The target is a GIY-YIG nuclease family protein from Oscillatoriophycideae: MDNYQRPESLSIQEILGKPLEALGWSSLFQFHPREIDRMPDSLRGVYLIRYRDDPKKLKPFSMLYVGRADRCLKSSLTNQYLGKDNESLPIFVEANPSGVYFQYLCCDDCRQVEAYLIVALDYPLCN

The starting design is an 81-residue minibinder: SKVKEVLPVMKRAMGRAKAMVREELERRGASEAEIARAQGEALRAANKYGIDVLRRYLAGAPLDDEAVIERVLELAREVLA

Predicted starting complex, target first:
Amino acid sequence: MDNYQRPESLSIQEILGKPLEALGWSSLFQFHPREIDRMPDSLRGVYLIRYRDDPKKLKPFSMLYVGRADRCLKSSLTNQYLGKDNESLPIFVEANPSGVYFQYLCCDDCRQVEAYLIVALDYPLCN
Amino acid sequence: SKVKEVLPVMKRAMGRAKAMVREELERRGASEAEIARAQGEALRAANKYGIDVLRRYLAGAPLDDEAVIERVLELAREVLA
């Protein structure tokens, strides 16, 4: 069986034309190797790291970080979890690991999309 | 958690900094692009300071809401200078 089908990869033009919540973000996953390791190896795009103190409270997530993966989302998220790419994110993971989540968006133009999202999300705390 | 105590303070401080930058640059006749750039600079500076505040608070230092807000606004004024 040919296994070349991949999630649709959005262009920057498609992203700029839609509200952020309509872009087809992945499900929200706990920011943990168990969830990251389940991702396909070849996806590229951008990712959000989000935070909520108490999952039982109906409060908005805080945005911690926007990142990109020019080659592999799984590798980039793994490096972030290991603290290799950002000195600020580990503080949240150590303080409240169950409150940290990620989701991703497959896209081309990853650098441009990353820059757009940082501004659109009002400069997440760890960026 | 201690994270829960710091994040609302930073959200308030960042909101005030964003407003201060917009009000002053609008007074100067700046474009929306210039305002957005300056707001970004102010928010990046605020975030670096806020992470340091969180790190110190987790290590046992006290959290002083008013001092955090005042320092964030000072950083925004430096961007406007």

The site on the target comprises a helix bearing Ser88, Ile91, Phe92 and Ala95, the strand residue Tyr51 with nearby Asp53, and the C-terminal loop from Asp122 to Asn127. The binder meets it with two helices. All structures and effects on binding are computed rather than measured. Each mutant is compared with its parent, the best design up to that point.

Ile51Tyr replaces a residue of binder helix 2 that rests against target Ser88 and Phe92. According to the structural model, it greatly decreases binding. The mutant cannot be placed reliably on the target, so its contacts are unknown; the aromatic ring may be too large for the space.

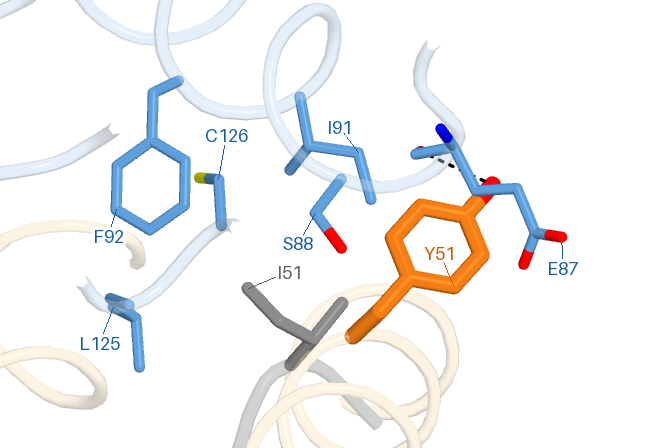
Binder Ile51Tyr, with the old side chain in gray, the new one in orange, and target residues including Ser88, Phe92 and Leu125 in blue. These views use one predicted model apiece and draw its polar contacts as dashes; a bond that most other predictions lack is treated as absent in the text.

Ile51His+Leu54Gly changes the same position together with binder Leu54, which lies against target Ile91 and Phe92. This mutant is predicted to bind far less tightly than the parent, and no dependable complex emerges. Histidine brings a polar ring, while glycine removes a hydrophobic side chain and tends to destabilize helices. Either could be responsible.

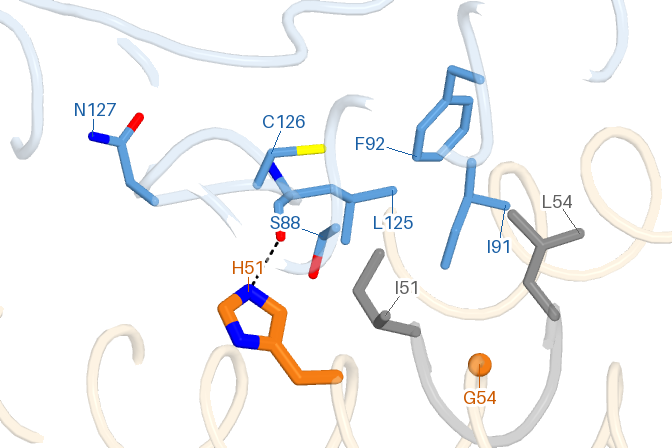
Binder Ile51His+Leu54Gly beside target Ser88, Ile91, Phe92 and Leu125.

Met20Glu alters a residue of binder helix 1 that has no consistent contact with the target. Modelled engagement persists essentially unchanged, and the parent is kept. Glutamate also finds no partner, which probably explains why the charge is tolerated.

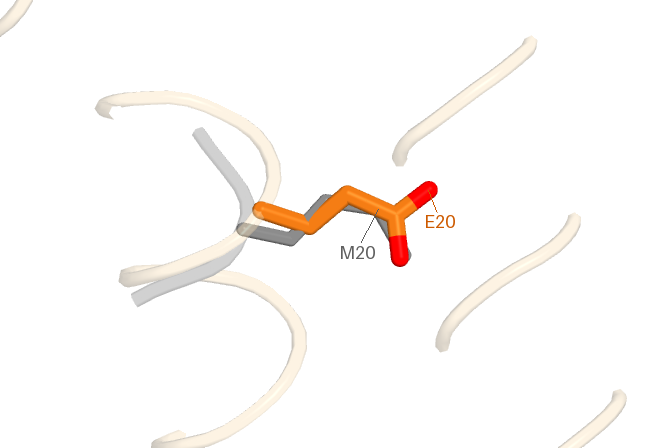
Binder Met20Glu, with no target residue near enough to be drawn.

Val3Ile adds a carbon to a helix 1 side chain that touches target Tyr51 and Phe92. Carrying it, the design is predicted to be a stronger binder, and it becomes the parent. Isoleucine meets the same two rings and plausibly fills the space beside them better. Elsewhere, binder Arg44 gains a hydrogen bond to target Tyr123, and binder Ile51 loses contact with target Phe92.

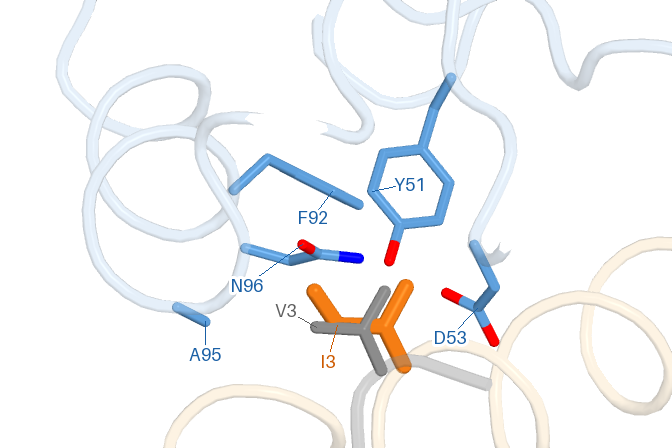
Binder Val3Ile beside target Tyr51, Asp53 and Phe92.

Ile51Thr replaces the binder isoleucine that now sits against target Ser88 and Leu125. In the model, it decreases binding. Threonine touches target Glu87 and Ser88, while binder Leu7 picks up target Leu125 and binder Leu58 leaves target Ala95. Because threonine keeps the β-branch, the loss suggests that this position also needs isoleucine's size or hydrophobicity.

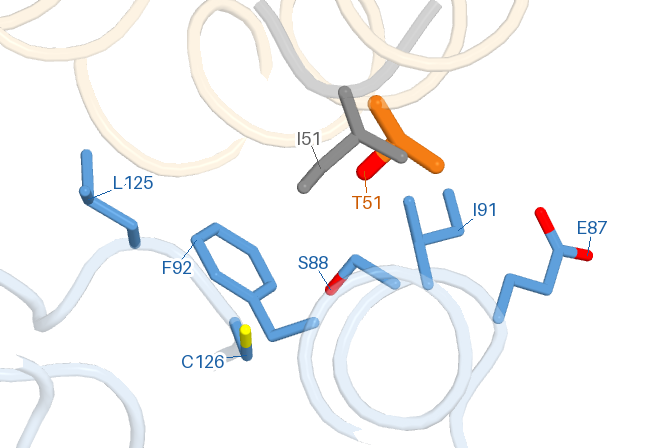
Binder Ile51Thr beside target Glu87, Ser88 and Leu125.

Leu54Asp+Arg55Glu changes neighbors in binder helix 2: Leu54 contacts target Ile91 and Phe92, and Arg55 contacts Ile91. The mutant is expected to bind much less tightly than the parent, and its position on the target is uncertain. Placing carboxylates on a hydrophobic patch near target Glu87 is probably costly, although the two effects cannot be separated.

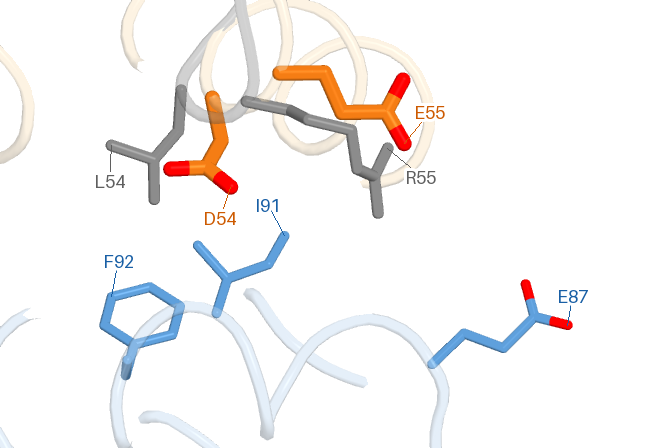
Binder Leu54Asp+Arg55Glu, laid onto the parent's pose, with target Glu87, Ile91 and Phe92.

Ala30Ser adds a hydroxyl to a binder loop residue that makes no lasting contact with the target. Computed engagement stays about the same, and the replacement is not retained. Serine likewise remains outside the interface.

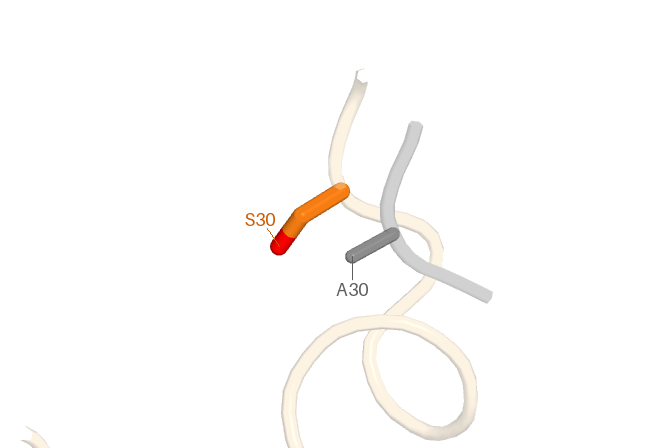
Binder Ala30Ser, with no target residue within drawing distance.

Ile3Tyr+Asn47Ile alters both binder helices. Ile3 lies against target Tyr51 and Phe92, while Asn47 hydrogen-bonds to the backbone of target Tyr123 and Pro124 and touches Leu125. With both replacements, the design is predicted to be a far weaker binder, with no well-defined binding mode. Isoleucine cannot make the amide's hydrogen bonds, and tyrosine may crowd the target's rings, but neither replacement is tested alone.

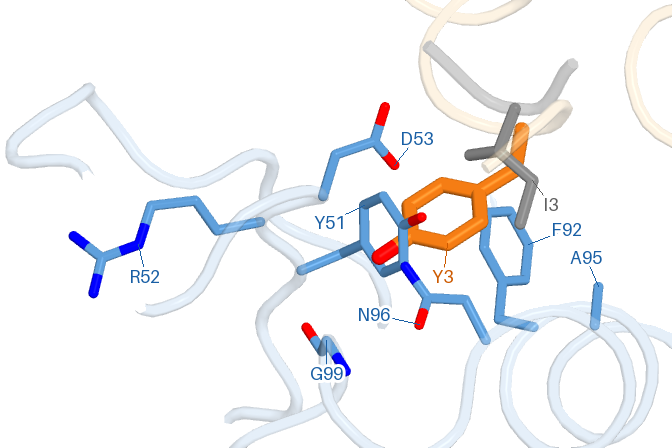
Binder Ile3Tyr, laid onto the parent's pose, with target Tyr51, Asp53 and Phe92.

Ile3Met places a longer, unbranched side chain where the binder meets target Tyr51 and Phe92. The structural model indicates decreased binding. Methionine keeps both contacts and reaches target Ile91, but binder Arg44 loses its hydrogen bond, and binder Ile51 and Leu58 part from target Leu125 and Ala95, respectively. Isoleucine's compact shape may seat the rest of the interface better.

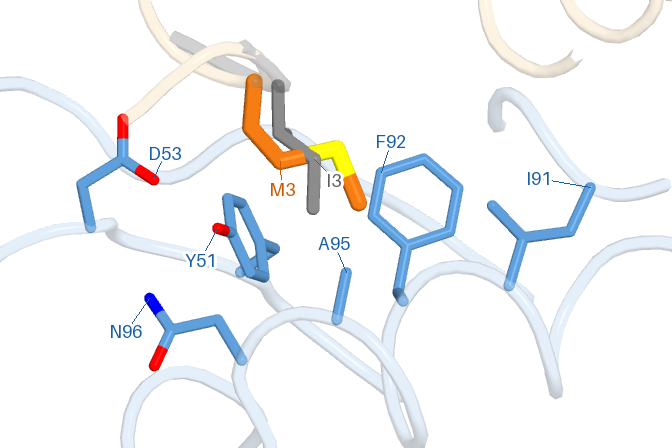
Binder Ile3Met beside target Tyr51, Ile91 and Phe92.

Lys4Met removes the charge from a helix 1 residue that leans on target Asp53. This mutant is predicted to bind more tightly and becomes the parent. Methionine touches target Tyr51 as well as Asp53. Binder Met10 and Met14 gain contacts with target Leu125 and Tyr123, respectively, while binder Leu7 loses target Tyr51 and binder Leu58 loses target Ala95. The benefit may come from this resettling or from removing a positive charge that, in the starting design, lies near target Lys57.

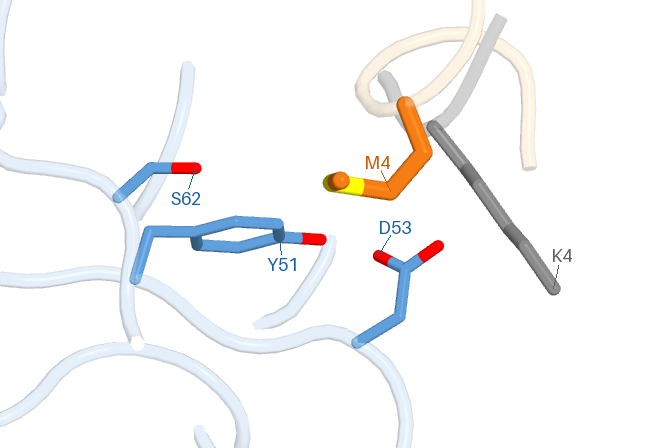
Binder Lys4Met beside target Tyr51, Asp53 and Ser62.

Met14Lys+Leu43Phe replaces one residue on each binder helix, both in contact with target Tyr123. Modelled engagement intensifies, and the pair is carried forward. Lys14 hydrogen-bonds to the backbone of target Asp122 and Tyr123, and Phe43 lies against both residues. An amino group suits exposed loop carbonyls, and a ring offers a broader packing surface, so either or both may contribute.

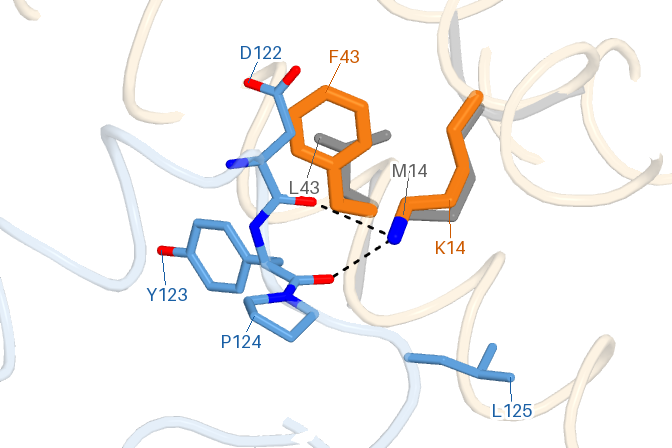
Binder Met14Lys+Leu43Phe beside target Asp122, Tyr123, Pro124 and Leu125.

Leu58His changes a helix 2 residue that, in the current parent, again touches target Ala95. Carrying it, the design is expected to be a much weaker binder. Histidine only grazes Ala95, and its polar ring may suit this nonpolar spot poorly. The weakened contact alone does not explain so large an effect, since the Lys4Met mutant also loses it.

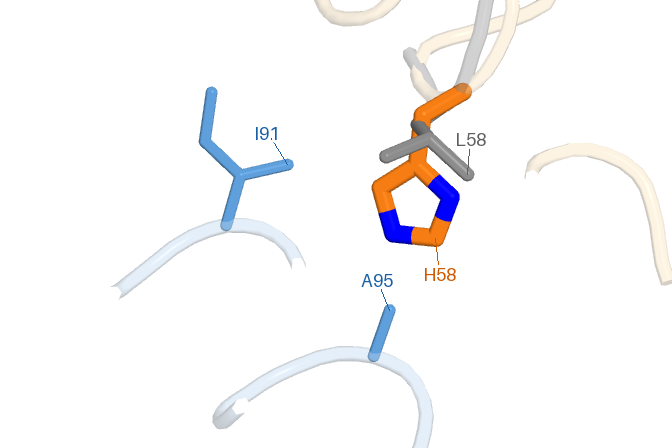
Binder Leu58His beside target Ile91 and Ala95.

Arg44Met replaces a helix 2 arginine that lies along target Tyr123. According to the model, binding is largely unaffected, and the parent stays. Methionine makes the same contact, suggesting that the aliphatic part of the side chain matters more here than the charge. Binder Leu7 also gains a contact with target Leu64.

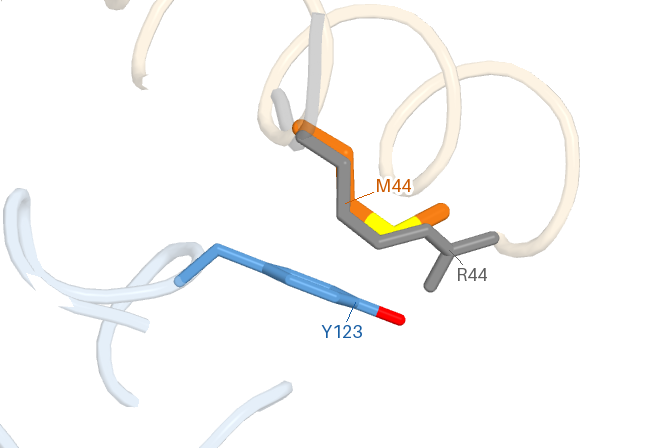
Binder Arg44Met beside target Tyr123.

Met4Gln puts a neutral amide where the binder touches target Tyr51 and Asp53. The mutant is predicted to bind about as tightly as the parent and is not adopted. Glutamine keeps only the Asp53 contact, while binder Leu7 returns to target Tyr51. The earlier gain at this position may therefore owe more to losing lysine than to methionine's own packing.

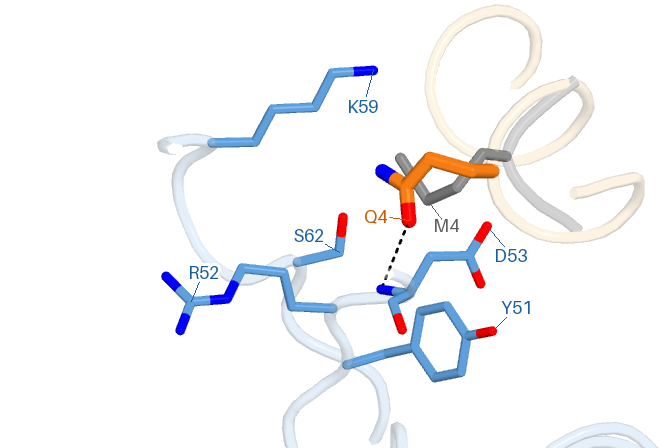
Binder Met4Gln beside target Tyr51, Asp53 and Lys59.

Gly40Arg adds a long side chain at a helix 2 position that scarcely reaches target Tyr123. Computed engagement holds roughly steady, so glycine is kept. Arginine does lie against Tyr123, but a flexible side chain at the rim of the interface may gain little from such a contact.

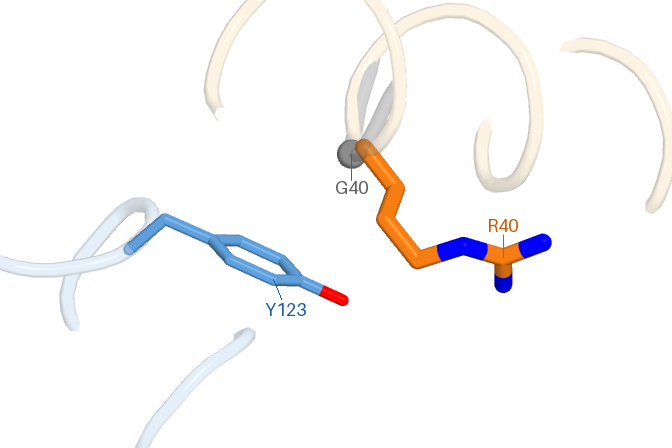
Binder Gly40Arg beside target Tyr123.

Phe43Val shortens the binder side chain that covers target Asp122 and Tyr123. With it, the design is predicted to be a far weaker binder than the parent. Valine touches only Tyr123, binder Lys14 loses its hydrogen bond to the Asp122 backbone, and binder Met10 leaves target Leu125. The ring appears to support the neighboring contacts with this loop, although valine's lower helix propensity may also count.

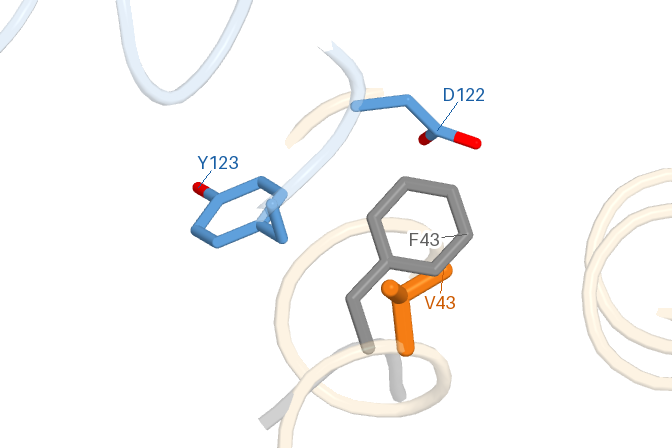
Binder Phe43Val beside target Asp122 and Tyr123.

Ile51Tyr recurs in the current parent, where the binder isoleucine contacts target Ser88 and Leu125. The model shows a large decrease in binding. Tyrosine touches target Ser88 and Ile91, and both it and binder Met10 are out of contact with target Leu125. Binder Leu7 and Leu58 gain target Leu64 and Ile91, respectively. The bulky ring probably shifts the binder, spoiling its fit around Leu125.

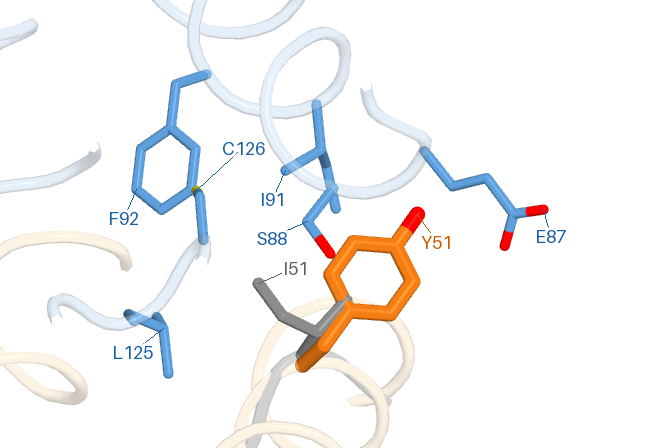
Binder Ile51Tyr beside target Ser88, Ile91 and Leu125.

The best design overall carries Val3Ile+Lys4Met+Met14Lys+Leu43Phe. It is predicted to bind far better than the starting design, and its interface is modelled with confidence. Its sequence is: SKIMEVLPVMKRAKGRAKAMVREELERRGASEAEIARAQGEAFRAANKYGIDVLRRYLAGAPLDDEAVIERVLELAREVLA

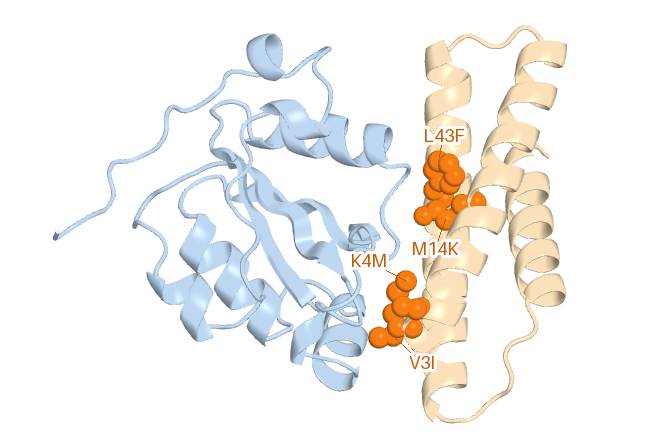
The final complex, with the target in pale blue, the binder in pale orange, and side chains that differ from the start as orange spheres.

Against this target, the predictions favor nonpolar side chains of well-matched size over Tyr51 and the helix from Ser88 to Ala95. On the binder, isoleucine fares best of the residues tried at positions 3 and 51, and leucine is preferred at 58 and apparently at 54, which is changed only in double mutants. Position 4 favors an uncharged residue, with methionine and glutamine about equal.

At the target's C-terminal loop, the predictions favor a large hydrophobic ring at binder position 43, accompanied by side chains that hydrogen-bond to the loop backbone. Binder Lys14 and Asn47 fill that role, although neither is tested alone, and binder Lys18, never varied, forms a salt bridge with target Asp122. Binder positions 20, 30, 40 and 44 tolerate the replacements tried. The predictions disfavor methionine at 3, valine at 43, bulky rings or small polar residues at 51, histidine at 58, and an acidic pair at 54 and 55.